Substitutions in a minibinder against a bacterial MazG domain

A binder at this site had to cover a small nonpolar patch while accommodating the charged side chains, amides and exposed backbone around it. The site, a helical surface and an adjoining loop, belonged to the putative catalytic core domain-containing protein of the bacterial NTP pyrophosphohydrolase MazG. All structures and binding outcomes described here were computed predictions, unsupported by any affinity measurement.

Target sequence: MFRDFQNEVKEWTLEAFGEAITADKVERNYRFLEESLELVQALGCTKDEAHQLVEYVFGRDAGEPVQEVGGTMLTLAALCNANAIGMTPAAELELNRVWGKIEQIRARQAAKPKHSPLPQ

Starting binder sequence: NRLTPEERDTIFIATNTFRAHLKIIRDDFADDVAESGGVTEKDLRNFVRNLRIARKLFRESLAQ

Folding the sequences together gives this model.
């Protein structure tokens, strides 16, 4: 499941944005963080709590990326369990849904300032 | 006979997720129709495709 899904996402981003945007590490950071914040907001995290966590995390040394990917997956699964969300079907539906919106998503991406953490 | 706690959790998670998917698909269709200025064939195809996929994922969640 995870290896196939990662490859399927790459296919989608290449089709939507091309190779340069797909490989842009800074853009990938911004979109992942934005979506992560939207998730916890939907599940009841407050703005003040998010700001406190920002100060905590960025006041400490950075960890190893491979280990942090593992931790992200473990905590996402735990969050889904606590909220009775099927993690796999949520991910698979979203991927199939965005295939149907590829032109709208291209237009929004083309309007963004490069390397801005905020959407346009 | 009676469902185990694990089986009850599986059913609850699967049905909760499926209900959320139906809401997402409905809202997405309403947004598409509003943007198109009416119900287009493309909007209907996307709606039906998303429903078919959500049903498939629901069945798979129950078979696990």
């Amino acid at each position: 499941m995870f290896r196939d899904f990662q490859n399927e996402v790459k296919e989608w981003t290449l089709e939507a944005f091309g190779e340069a945007i797909t490989a842009d590490k800074v853009e990938r950071n911004y979109r992942f963080l934005e979506e992560s914040l939207e998730l916890v907001q939907a599940l009841g995290c407050t703005k003040d709590e998010a700001h406190q966590l920002v100060e905590y995390v960025f006041g400490r040394d950075a960890g190893e990326p491979v280990q942090e990917v593992g931790g992200t997956m473990l905590t996402l699964a735990a969050l889904c369990n606590a909220n009775a969300i099927g993690m796999t079907p949520a991910a698979e539906l979203e991927l199939n849904r965005v295939w149907g919106k590829i032109e709208q998503i291209r237009a929004r991406q083309a309007a963004k300032p490069k390397h801005s953490p905020l959407p346009q | 006979n009676r469902l185990t706690p694990e089986e009850r959790d599986t059913i609850f998670i699967a049905t909760n997720t499926f209900r959320a998917h139906l809401k997402i698909i409905r809202d997405d269709f309403a947004d598409d129709v509003a943007e198109s200025g009416g119900v287009t064939e493309k909007d209907l195809r996307n709606f039906v495709r998303n429903l078919r996929i959500a049903r498939k994922l629901f069945r798979e969640s129950l078979a696990q």

The 64-residue minibinder met the target with two helices. Helix 1 ran from the target loop at Ala84 and Gly86, past Pro89 and Leu93, to the basic residues Arg97 and Lys101. Helix 2 lay against target Pro89, Glu92, Leu93 and Asn96. Each variant carried one substitution in the template, meaning the best design up to that point.

The first variant, Glu60→Asp, shortened a helix 2 side chain that sat near the similarly charged target Glu92. Predicted binding was essentially unchanged, and the starting design remained the template. Asp60 had no lasting contact with the target, while binder Ile24 came to rest against target Arg97. Separating the two acids apparently offered little benefit.

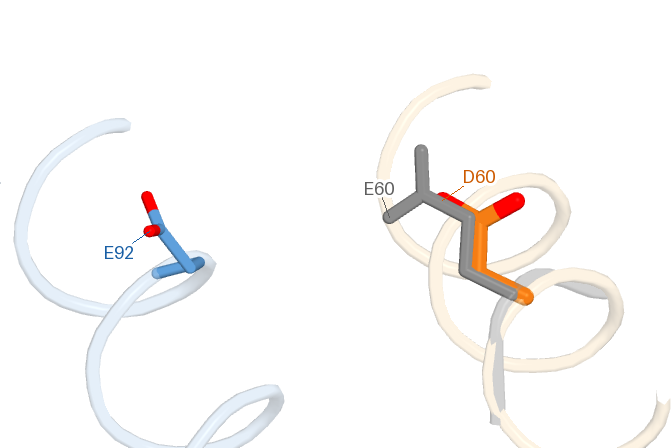
Glu60→Asp near target Glu92, with the old side chain in gray, the new one in orange and the target in blue. Dashes in these pictures mark polar contacts in a single prediction; a bond that most other predictions lack is treated as absent in the text.

Glu35→Phe replaced a helix 1 acid that only grazed target Gln104. The variant was expected to be a stronger binder and became the template. Phe35 lay against target Glu103 and Gln104, and binder Asp32 gained a hydrogen bond to Gln104. The ring probably helped by covering the methylene groups of these polar side chains, and removing a negative charge near Glu103 may also have contributed.

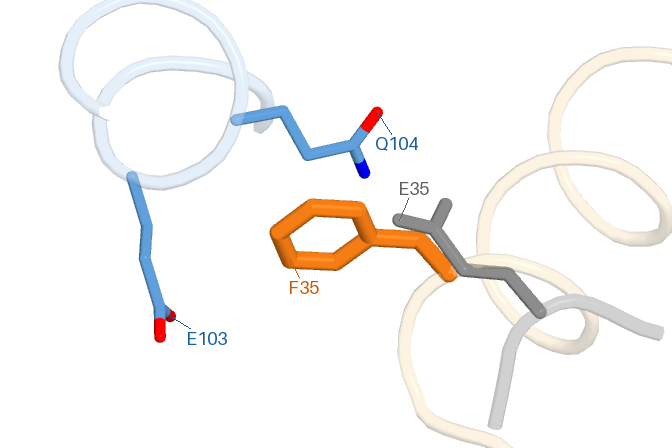
Glu35→Phe beside target Glu103 and Gln104.

On helix 2, Arg49→Tyr altered a residue that donated a hydrogen bond to the backbone of target Asn96. Predicted binding was weaker, so Arg49 stayed. The variant could not be placed reliably on the target, leaving its contacts unknown. A rigid tyrosine may have been unable to reach the carbonyl as the long, flexible arginine did.

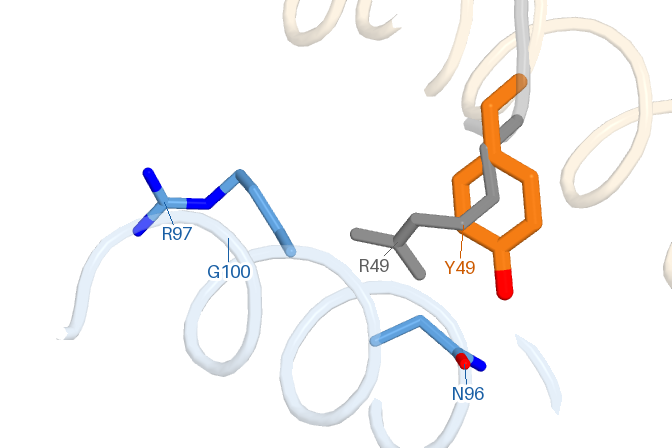
Arg49→Tyr with target Asn96, Arg97 and Gly100.

Asp9→Glu lengthened a helix 1 side chain that had no persistent target contact. The variant came out level in the prediction and was not retained. Glu9 likewise found no partner, as might be expected when the charge is conserved outside the interface.

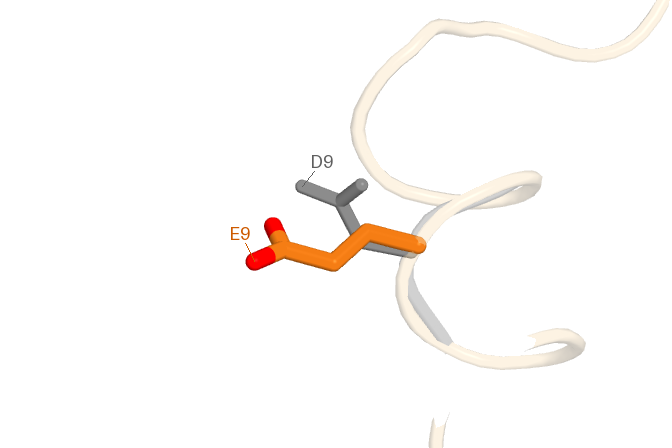
Asp9→Glu, with no target residue close enough to be drawn.

Asn50→Glu introduced a charge on helix 2, where the amide lightly brushed target Leu93, Asn96 and Arg97. This substitution was predicted to diminish binding and was dropped. No dependable model of the complex emerged. One possibility was that shielding a carboxylate from water near Leu93 cost more than any attraction to Arg97 repaid.

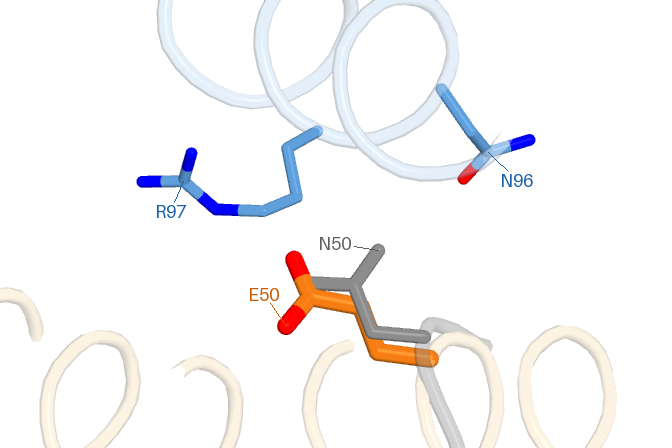
Asn50→Glu near target Asn96 and Arg97.

Asp32→Tyr exchanged a helix 1 residue that formed a salt bridge with target Lys101 and a hydrogen bond with Gln104. Predicted binding stayed about the same, and the template was kept. Tyr32 leaned against both of those residues. Binder Ile24 gained packing against target Arg97, whereas binder Asp28 lost its packing there and Phe35 drew away from target Glu103. The gains and losses seemed to cancel.

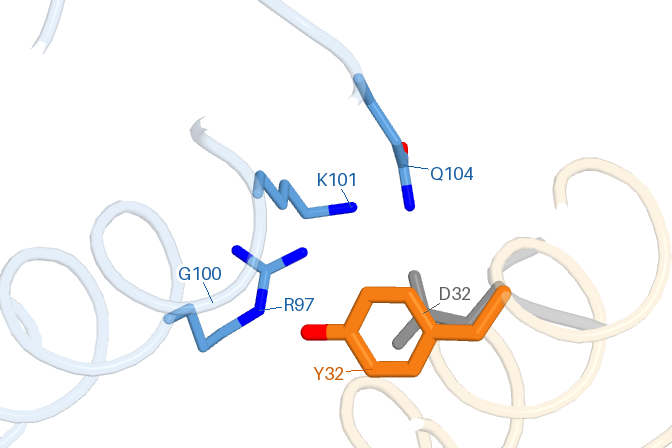
Asp32→Tyr among target Arg97, Gly100, Lys101 and Gln104.

Ile13→Thr put a smaller, more polar side chain on helix 1, where isoleucine rested against Ala84 of the target loop. The variant came out far ahead in the prediction and was adopted as the template. Thr13 touched both Ala84 and Ile85, and binder Glu60 no longer sat close to target Glu92. Threonine may have let the helix settle more snugly against the loop. Separation of the acids was a less likely explanation, since Glu60→Asp had achieved that without benefit.

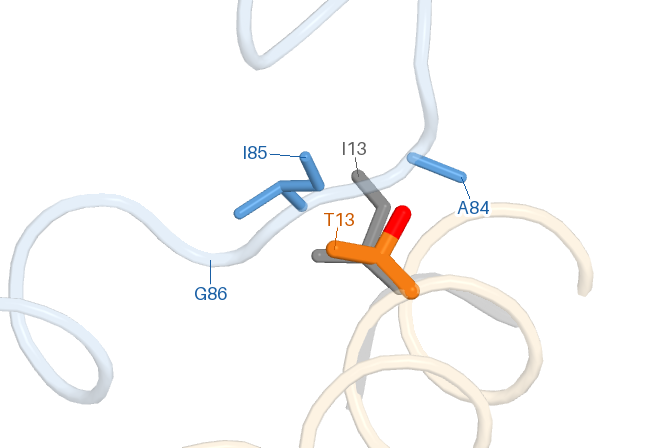
Ile13→Thr at target Ala84, Ile85 and Gly86.

Asp32→Asn removed the charge from the binder residue paired with target Lys101 and Gln104. The prediction showed no appreciable change in binding, and Asp32 was retained. Asn32 formed hydrogen bonds with both partners, and binder Phe35 additionally reached target Ala107. A neutral hydrogen bond appeared able to stand in for this salt bridge.

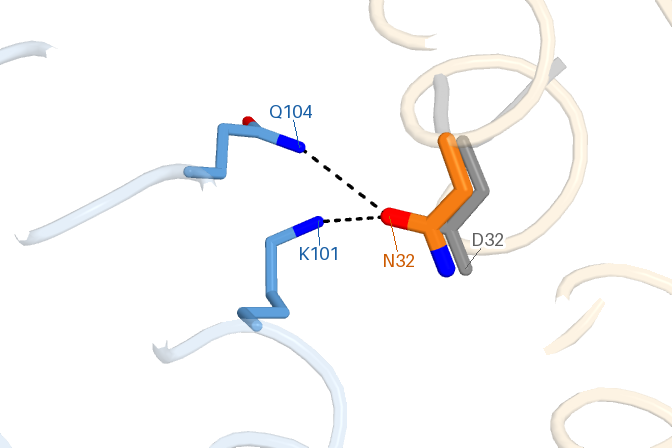
Asp32→Asn with target Lys101 and Gln104.

Phe35→His changed the ring that lay against target Glu103 and Gln104. Predicted binding was much weaker, and the template kept its phenylalanine. His35 held no stable contact with the target. Aromatic character alone thus seemed insufficient, perhaps because the smaller, more polar imidazole gained less from leaving water.

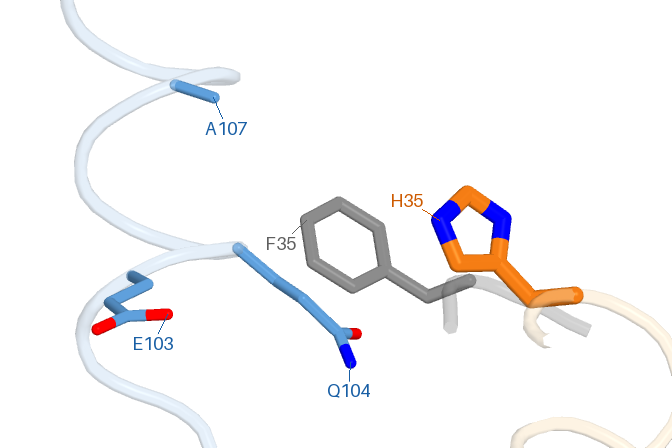
Phe35→His near target Glu103, Gln104 and Ala107.

Near the binder's C terminus, Ser61→Asp replaced a helix 2 residue in marginal contact with target Pro89. The variant fell far behind in the prediction and was discarded. Its position on the target was uncertain, so contacts could not explain the loss. A larger, charged group may have been poorly tolerated beside the nonpolar proline ring, in a region that already held binder Glu60 and target Glu92.

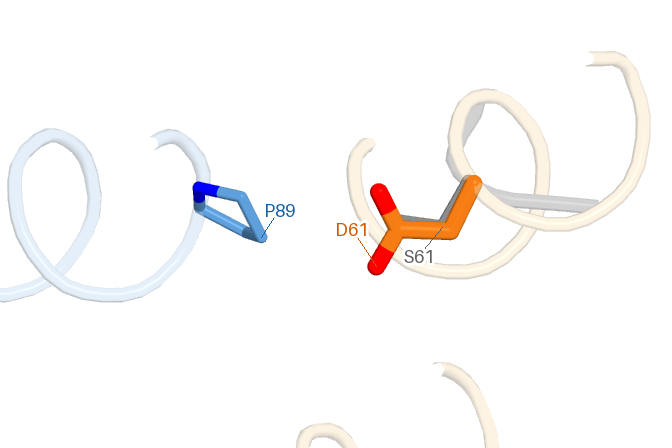
Ser61→Asp beside target Pro89.

Lys42→Arg conserved the charge of a helix 2 residue that just reached target Gly100 and Glu103. The variant was expected to be a weaker binder, and Lys42 stayed. Arg42 nevertheless formed a salt bridge with Glu103, while binder Glu60 again approached target Glu92. These contacts did not clearly account for the result, although the bulkier guanidinium may have shifted the helix unfavorably.

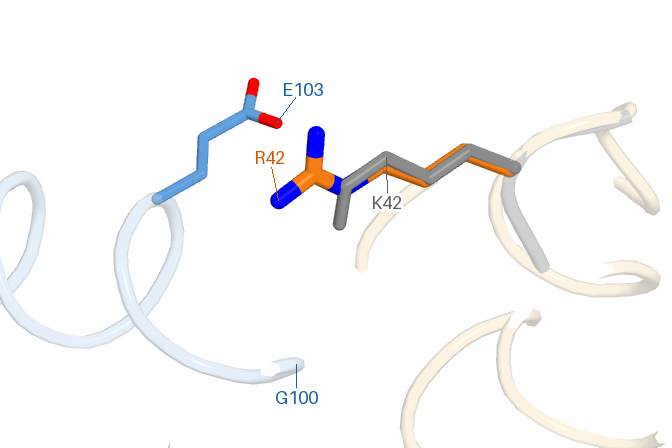
Lys42→Arg with target Gly100 and Glu103.

Ile53→Leu moved the branch point of a helix 2 side chain nestled against target Leu93 and Asn96. The substitution was predicted to boost binding and was carried forward. Leu53 kept the same partners, binder Asn50 gained a hydrogen bond to Asn96, and Phe35 extended its contact to target Ala107, although binder Thr17 lost its packing against target Pro89. Leucine's shape and greater preference for helices may have improved how the whole binder was seated.

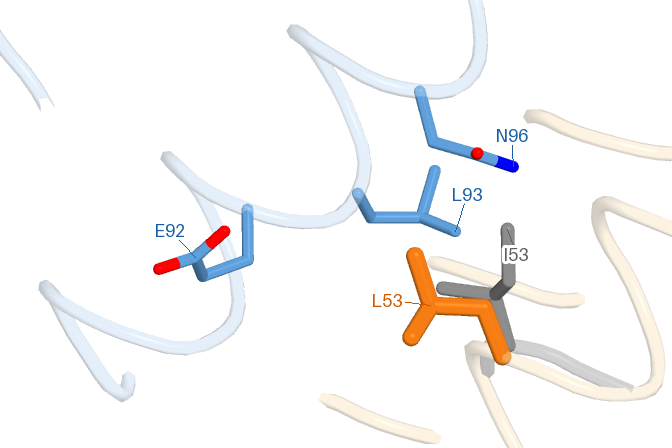
Ile53→Leu among target Glu92, Leu93 and Asn96.

Phe35→Glu restored the starting residue where the ring now covered target Glu103, Gln104 and Ala107. Predicted binding was far weaker, and the reversion was rejected. Glu35 touched only Gln104, to which it formed a hydrogen bond, and binder Thr17 regained contact with target Pro89. The hydrogen bond apparently could not make up for the lost nonpolar coverage, in keeping with both earlier substitutions at this position.

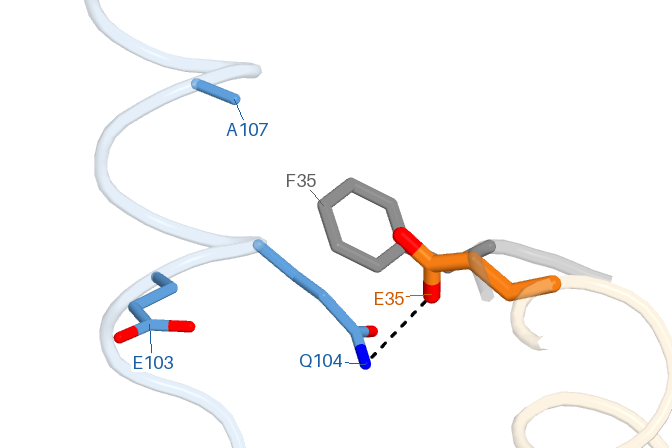
Phe35→Glu beside target Glu103, Gln104 and Ala107.

His21→Leu placed an aliphatic side chain on helix 1, where the imidazole sat against target Pro89 and Leu93. The variant was expected to be a much weaker binder, so His21 was kept. The prediction gave no trustworthy bound arrangement from which to read new contacts. Although both partners were nonpolar, histidine's flat shape or polar nitrogens may have suited this position in a way that leucine did not.

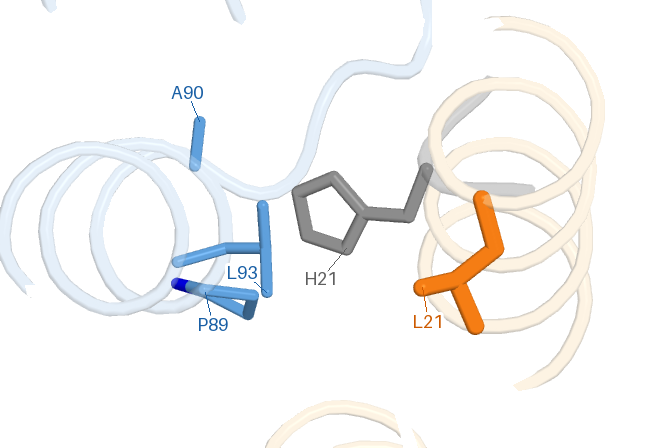
His21→Leu laid onto the template's pose, with target Pro89, Ala90 and Leu93.

Asp32→Asn was then made in the template containing Leu53, where the aspartate still engaged target Lys101 and Gln104. The variant again came out roughly even in the prediction and was not adopted. Asn32 formed hydrogen bonds to both residues as before, supporting the inference that this position did not need a charge.

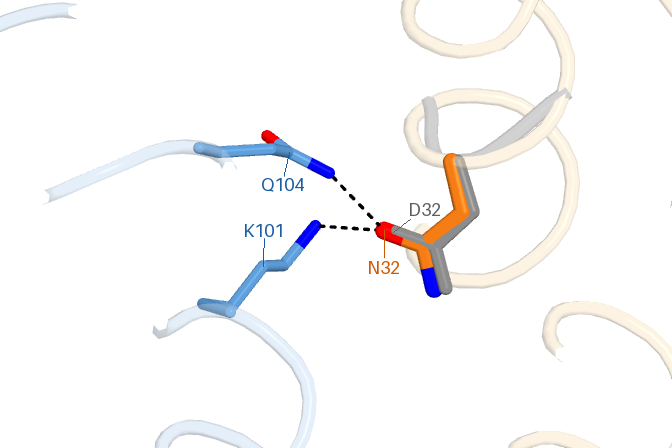
Asp32→Asn in the Leu53 template, near target Lys101 and Gln104.

Asp9→Glu was also repeated in this template, with the aspartate still lacking a regular partner on the target. Predicted binding was about the same, and Asp9 remained. Glu9 made no sustained contact either, so the extra methylene probably had nothing to act on.

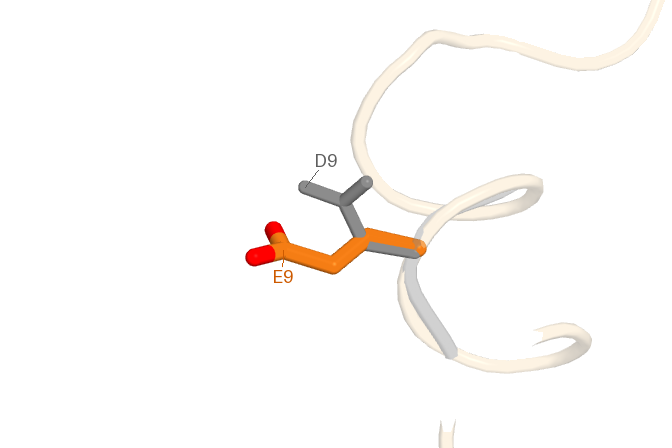
Asp9→Glu in the Leu53 template, with no target residue near enough to show.

The best design overall combined Ile13→Thr + Glu35→Phe + Ile53→Leu. It was expected to be a far stronger binder than the starting design, and its interface was modelled with confidence.

Final binder sequence: NRLTPEERDTIFTATNTFRAHLKIIRDDFADDVAFSGGVTEKDLRNFVRNLRLARKLFRESLAQ

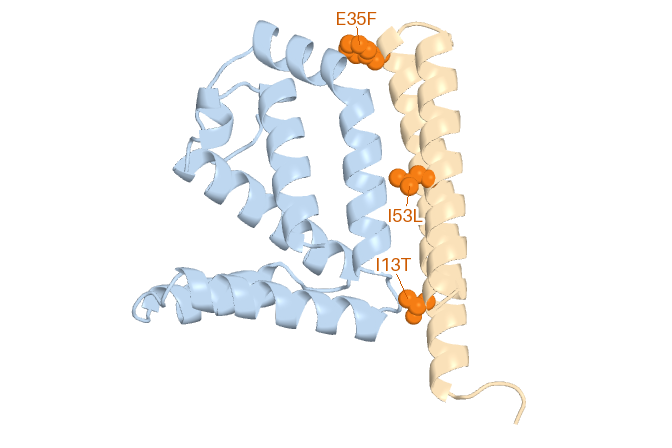
The final complex, with the target in pale blue, the binder in pale orange and the side chains that differ from the start as orange spheres.

Taken together, the predictions favored a binder that fitted closely along the whole site. At the target loop, they preferred threonine to the larger isoleucine at binder position 13, against Ala84 and Ile85. Binder Phe12 also touched Ala84, while Asn16 and Thr17 formed hydrogen bonds to the backbone of Ala84 and Gly86, respectively. In the middle, binder His21, Ile25, Leu53 and Leu57 covered the patch around target Pro89 and Leu93, with histidine favored over leucine at position 21 and leucine over isoleucine at 53. Binder Arg49 and Asn50 supplied hydrogen bonds to target Asn96. At the far end, position 35 did best with a nonpolar phenyl ring across target Glu103, Gln104 and Ala107.

Charge pairs completed the modelled interface, linking binder Asp28 to target Arg97 and Lys101, Asp32 to Lys101 and, in the final model, Lys42 to Glu103. Position 32 also accepted asparagine or tyrosine, and exchanging one acid for the other at 9 or 60 made little difference. Binder positions 12, 16, 17, 25, 28 and 57 were never varied, so their roles rested on modelled contacts alone. The predictions argued against acids at binder positions 35, 50 and 61, histidine at 35, leucine at 21, tyrosine at 49 and arginine at 42.